The target, a DUF2281 domain-containing protein from Pseudomonadota: MNKENASKLWKIIQDAGDYLVGQLPDHPNHPKGRNPYAHVAICVKSKFNASYKDIPDDQLDDVIKYIEFLKENPS

The starting binder, a nanobody: QVQLVESGGGMVQPGGSLRLSCAASGFNFSDADLSWVRRAPGKGPEWVSDILDDGDFTWYADSVKGRFTISRDNAKNTLYLQMNSLKPEDTALYYCARHVVRGGIALYHWGQGTQVTVSS

Here is the predicted structure of the unmutated complex.
């Protein structure tokens, strides 16, 4: 992604992390104090097979839609 | 075979510093997202810090923020935790662990841990 889109997407990732604070369910392999910001970033990386800043600019809208899905479906 | 081997623990006085290392093998370290986790005596595991694969994104538990610094050296396949201003409450077995996506994101491939003891 170009610098402008990467900066926009980073803010969207941070806002999603803020939203998810206290909402991620417990998991046997997750220690006390889950990190929602890392959760969003890693889910995006897994879904698009690239770190957020390396995802093509023409996929930005798809990434944003996926982040909204993550906010609505904490797992 | 995935391996994570922690080292650098020991006994220190309150206010002291230690640097933990985690040597990794058996996976692509530069693509991995990593954590430090600790287990205090008689307690379950507690998240300490995360670092993503590019090293630009780091997060810390409130209890360690400003005192601990996570870092990585992808050329050496090594994860680090610099611990400053140590307190008795930091006494724990410290593990490095790898995030894995398996229906959800969780920590798998834990090391054996390195003991940190902060005592007068």

The site combined a helical surface, including target Trp10, Ala38, Ile42, Lys45 and Lys53, with a loop spanning target His27 to Asn35. The nanobody's binding loops CDR1 and CDR2 mainly faced the helices, its framework met the target loop, and CDR3 reached both. Residues are numbered sequentially along each chain, not by an antibody scheme. All structures and binding outcomes here were predicted by computer, not measured.

## Mutant 1: His99 to Glu, Ile105 to Arg

In CDR3, His99 and Ile105 both rested against target Ile42, and Ile105 also contacted target Cys43 and His30. The mutant scored far below the parent, meaning the best design so far. No reliable complex emerged. Charges beside a hydrophobic patch were probably costly, though neither substitution could be blamed alone.

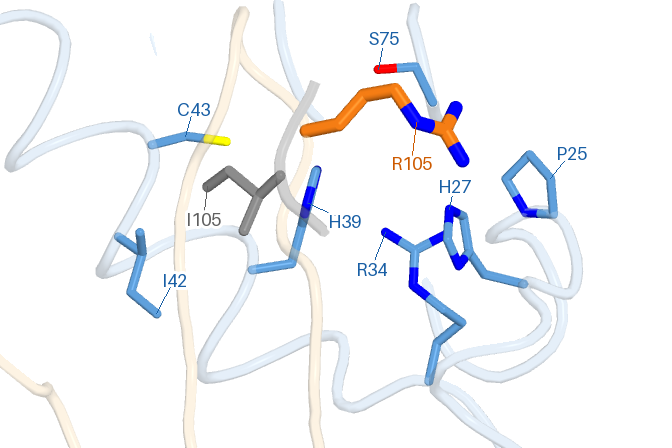
Ile105 to Arg, with the old side chain gray, the new one orange and target residues, including Ile42 and Cys43, blue. Throughout, dashed lines are the polar contacts of just the one model drawn; the text goes by what most predictions agree on, which may be fewer bonds.

## Mutant 2: Phe57 to Tyr

Phe57 in CDR2 lay against target Trp10 and Tyr52. The predicted effect of adding a hydroxyl was neutral, and the parent stayed. Tyrosine kept both contacts and hydrogen-bonded to target Tyr52, perhaps only replacing a bond to water.

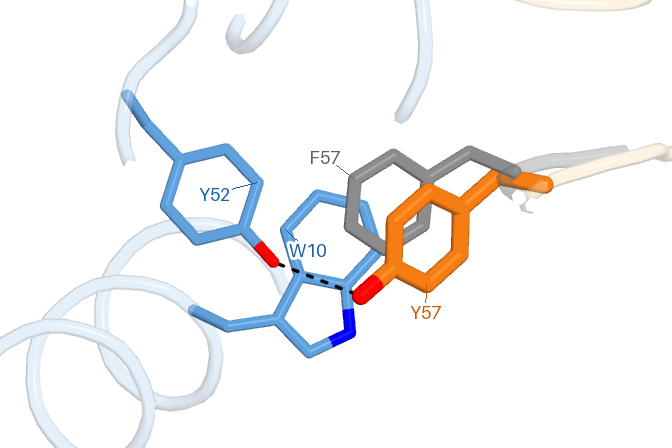
Phe57 to Tyr beside target Trp10 and Tyr52.

## Mutant 3: Asp53 to Thr

Asp53 in CDR2 formed a salt bridge with target Lys45. This mutant was expected to be a much weaker binder. Its placement was uncertain, plausibly because neutral threonine could not balance the lysine's charge.

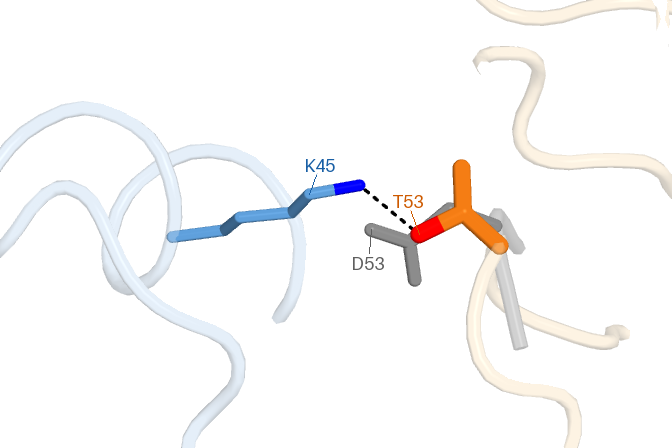
Asp53 to Thr near target Lys45.

## Mutant 4: Ala106 to Leu, Leu107 to Tyr

Both CDR3 residues contacted target Asn29, and Leu107 also touched target Pro31. The pair scored about level with the parent and was not kept. Leu106 met target Ile42 and made a backbone hydrogen bond to target His30, which Tyr107 only grazed. Gains and losses may have cancelled.

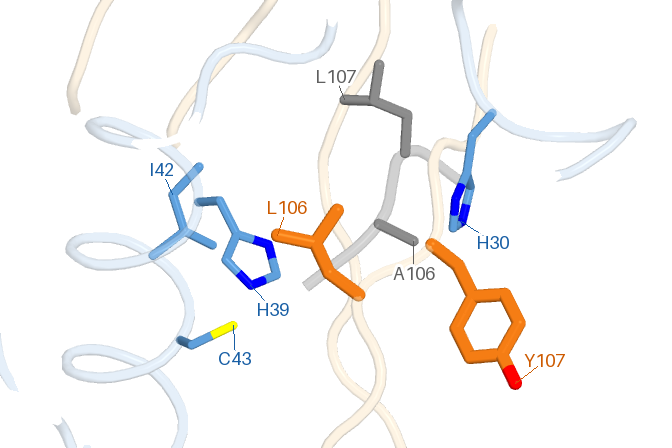
Ala106 to Leu and Leu107 to Tyr near target His30 and Ile42, with the parent overlaid on the new pose.

## Mutant 5: Trp59 to Leu

Trp59 in CDR2 spanned target Trp10, Asn35, Tyr37 and Ala38. Leucine was expected to hurt badly. The prediction found no convincing arrangement, suggesting that a smaller hydrophobic group could not replace the broad indole ring.

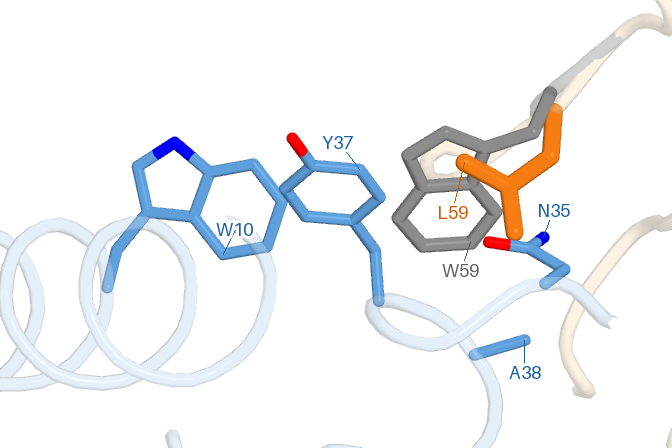
Trp59 to Leu, overlaid on the parent's pose, with target Trp10, Asn35, Tyr37 and Ala38.

## Mutant 6: Asp50 to His

Asp50 in CDR2 hydrogen-bonded to target Asn35 and sat against target Ala38. The predicted effect was strongly negative. With no dependable structure, either histidine's bulk or the lost charge could have been responsible.

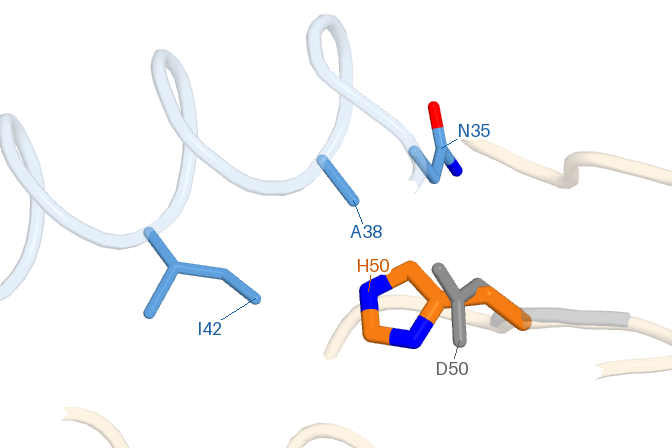
Asp50 to His, overlaid on the parent's pose, with target Asn35, Ala38 and Ile42.

## Mutant 7: Ala106 to Asp

The small Ala106 touched target Asn29. With aspartate, the nanobody was expected to be a stronger binder, and it became the parent. Asp106 made a backbone hydrogen bond to target His30, Tyr108 gained one to target Asn29, and framework Trp110 reached target Pro31. A better fit along the target loop apparently outweighed the lost salt bridge between Asp56 and target Lys53.

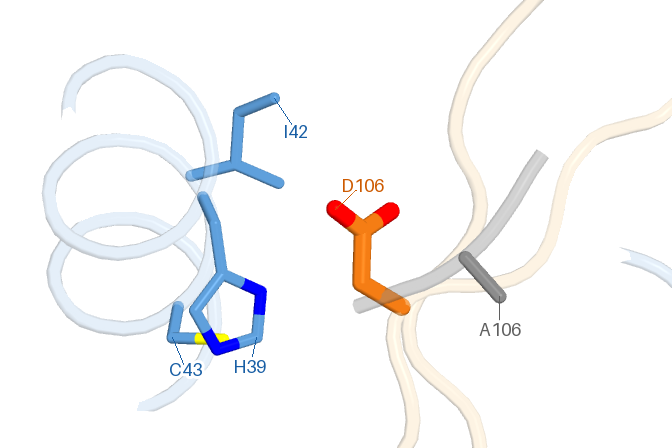
Ala106 to Asp near target His39, Ile42 and Cys43, with the old binder overlaid on the new pose.

## Mutant 8: Asp50 to Asn

This substitution kept the shape of Asp50, the partner of target Asn35, while removing its charge. It scored far below the parent and could not be placed with confidence. Since size hardly changed, the carboxylate itself probably mattered.

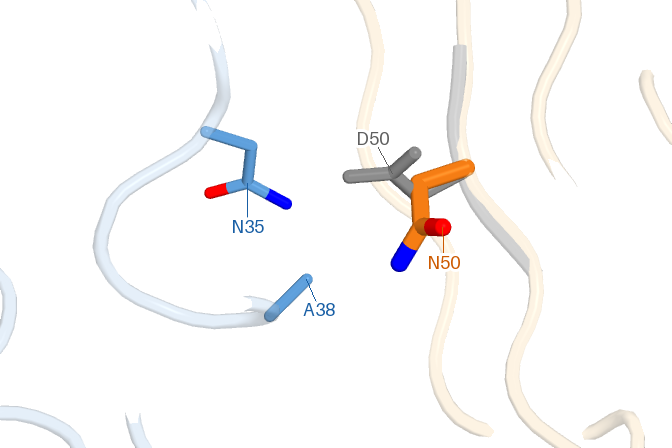
Asp50 to Asn, overlaid on the parent's pose, with target Asn35 and Ala38.

## Mutant 9: Leu107 to Gln

Leu107 leaned on target Asn29. Glutamine was expected to help and was carried forward with Asp106. It made no consistent target contact, and small shifts elsewhere went both ways: Leu52 reached target Trp10, for example, while Trp59 left target Ala38. The contacts did not clearly explain the gain.

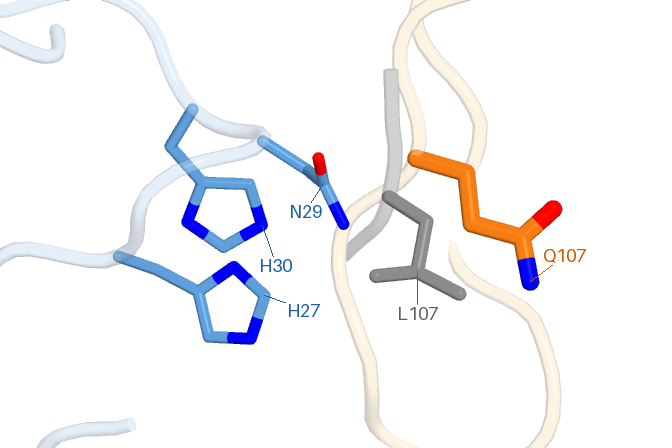
Leu107 to Gln near target His27, Asn29 and His30.

## Mutant 10: Phe57 to Leu, Tyr108 to Phe

Phe57 touched target Trp10, while Tyr108 in CDR3 covered target His30 and Pro31. Together the substitutions had a negative predicted effect. Both new residues kept those partners, but other contacts slipped, including Leu52 with target Trp10 and His99 with target Ala38. Either substitution might have loosened the surrounding packing.

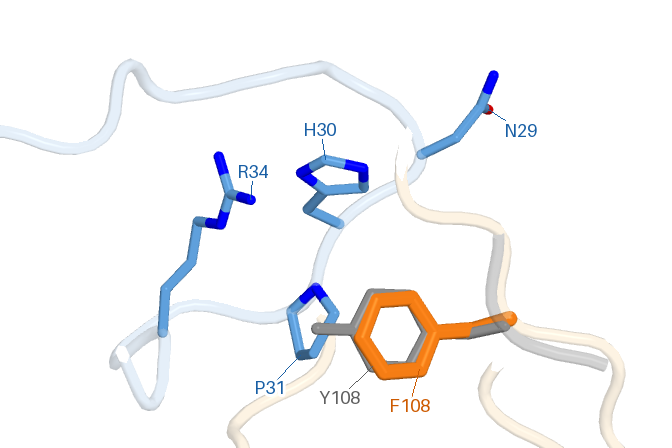
Tyr108 to Phe near target Asn29, His30, Pro31 and Arg34.

## Mutant 11: Asp33 to Thr

Asp33 in CDR1 lay against target Ile42 and formed a salt bridge with target Lys45. A much weaker binder was predicted. Threonine still touched the isoleucine, although Leu52 no longer did, and the salt bridge was gone. As with Asp53, the target lysine seemed to need an acidic partner here.

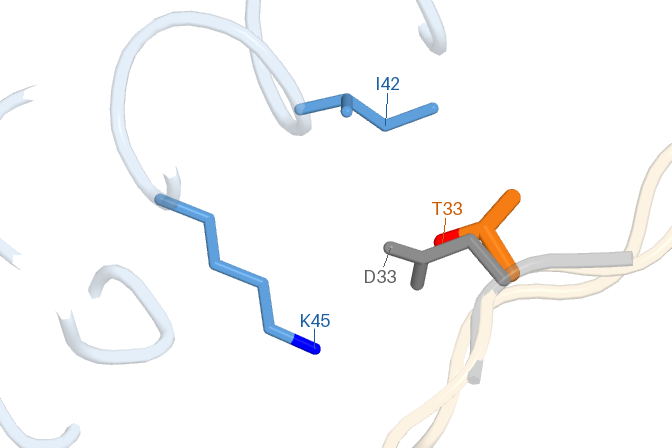
Asp33 to Thr beside target Ile42 and Lys45.

## Mutant 12: Asp50 to Glu

Asp50, hydrogen-bonded to target Asn35, was lengthened by one carbon. The mutant scored below the parent. Glutamate kept the bond, but its packing moved from target Asn35 to Ala38. Retaining the charge likely made this milder than histidine or asparagine, while the extra length fitted less well.

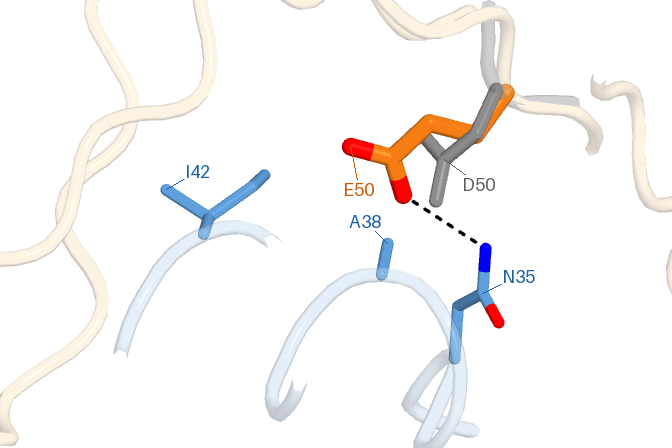
Asp50 to Glu near target Asn35, Ala38 and Ile42.

## Mutant 13: Trp59 to Ile

In this parent, Trp59 contacted target Trp10, Asn35 and Tyr37. The predicted effect of isoleucine was severely negative. Like leucine, it gave no trustworthy complex, probably because a compact branched chain covered too little surface.

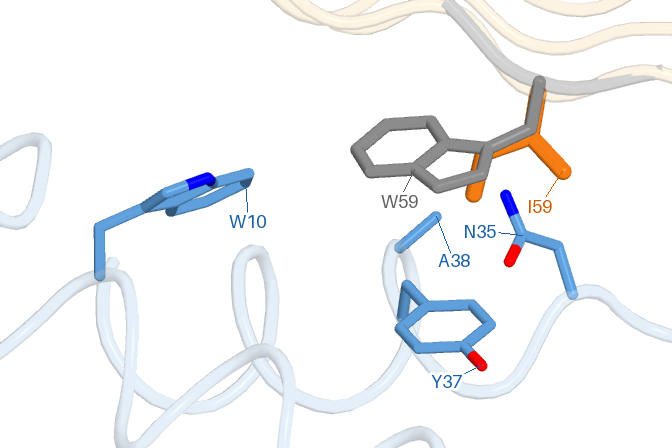
Trp59 to Ile, overlaid on the parent's pose, with target Trp10, Asn35, Tyr37 and Ala38.

## Mutant 14: Asp106 to Pro

By now, Asp106 had a salt bridge to target Arg34 and a hydrogen bond to target His39, besides its backbone bond to target His30. Proline was expected to hurt greatly. Only packing against target His30 remained. Lacking both a carboxylate and a backbone NH, proline was presumably unable to serve this polar cluster.

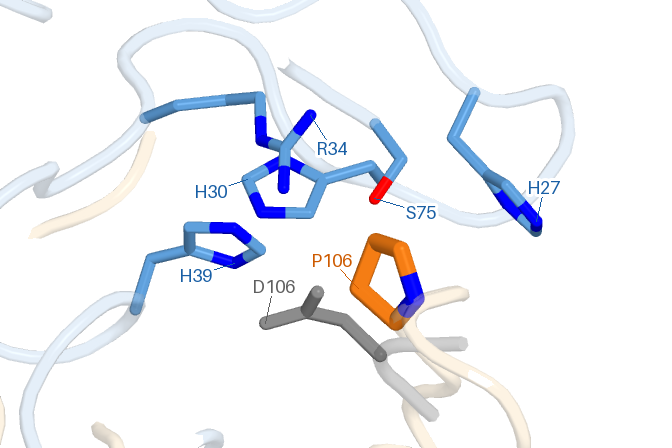
Asp106 to Pro among target His30, Arg34 and His39.

## Mutant 15: Phe57 to His, Val100 to Tyr

Phe57 rested on target Trp10, and Val100 in CDR3 just brushed target Ile42. The mutant scored above the parent and replaced it. His57 kept the tryptophan contact and hydrogen-bonded to target Tyr52, Tyr100 stayed marginal, and Gly104 gained a backbone bond to target Ser75. Neither substitution could be credited alone, especially as Tyr57 had also bonded to target Tyr52 without benefit.

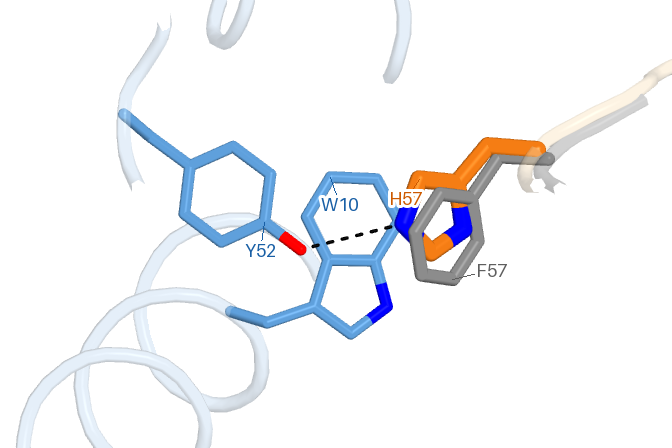
Phe57 to His beside target Trp10 and Tyr52.

## Mutant 16: Trp59 to His, Asp106 to Ser

Trp59 covered target Trp10, Asn35 and Tyr37, while Asp106 engaged target His30, Arg34 and His39. The result was expected to be a far weaker binder. His59 hydrogen-bonded to target Asn35 but lost target Trp10, and Ser106 kept the hydrogen bonds but not the salt bridge. Either loss, or both, could have caused the drop.

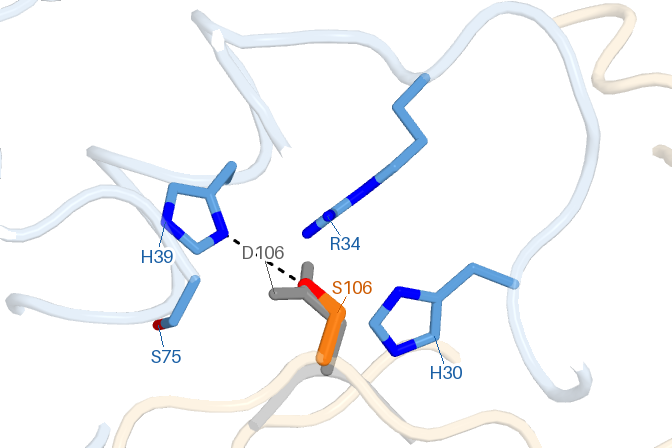
Asp106 to Ser among target His30, Arg34 and His39.

## Mutant 17: Asp50 to Val

Asp50 was bonded to target Asn35 and touching target Ala38. Valine scored far below the parent. It kept only the alanine contact, and framework Val37, Pro45 and Trp47 lost contacts with target Pro31 or Lys32. The aspartate may therefore have helped seat the framework against the target loop.

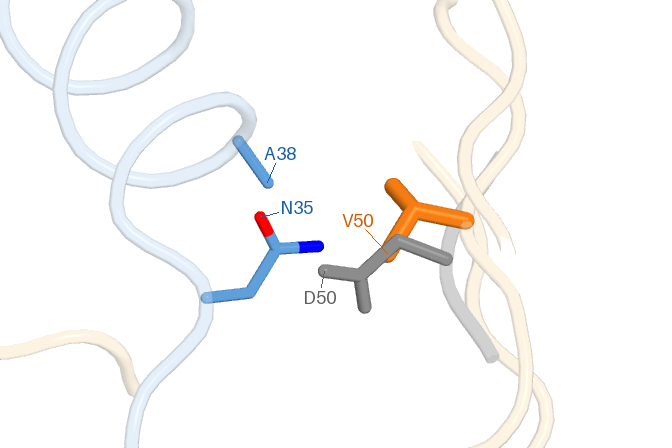
Asp50 to Val beside target Asn35 and Ala38.

## The final design

The best design was mutant 15: QVQLVESGGGMVQPGGSLRLSCAASGFNFSDADLSWVRRAPGKGPEWVSDILDDGDHTWYADSVKGRFTISRDNAKNTLYLQMNSLKPEDTALYYCARHYVRGGIDQYHWGQGTQVTVSS

It carried Phe57 to His, Val100 to Tyr, Ala106 to Asp and Leu107 to Gln, and was expected to be a much stronger binder than the start, with a confidently modelled interface.

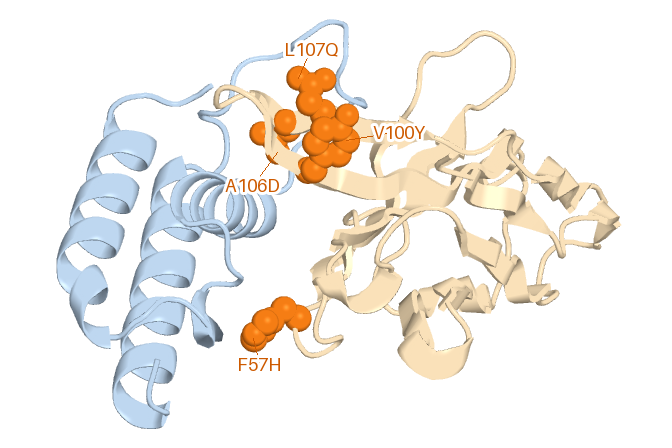
The final complex, with the target pale blue, the binder pale orange and side chains that differ from the start as orange spheres.

The predictions favored acidic side chains facing the target's basic and polar groups: Asp33 and Asp53 at target Lys45, Asp106 at target Arg34 and His39, and the short Asp50 at target Asn35. They also favored the broad ring of Trp59 across target Trp10 and Tyr37. Binder position 57 accepted several aromatic rings, and position 107 did better with polar glutamine than with leucine. Framework contacts with target Pro31 and Lys32 completed the interface, though they were never tested directly.

The predictions argued against neutralizing those aspartates, lengthening Asp50, shrinking Trp59 or putting proline at binder position 106. On the evidence of one double mutant, they also disfavored charging binder positions 99 and 105 together beside target Ile42.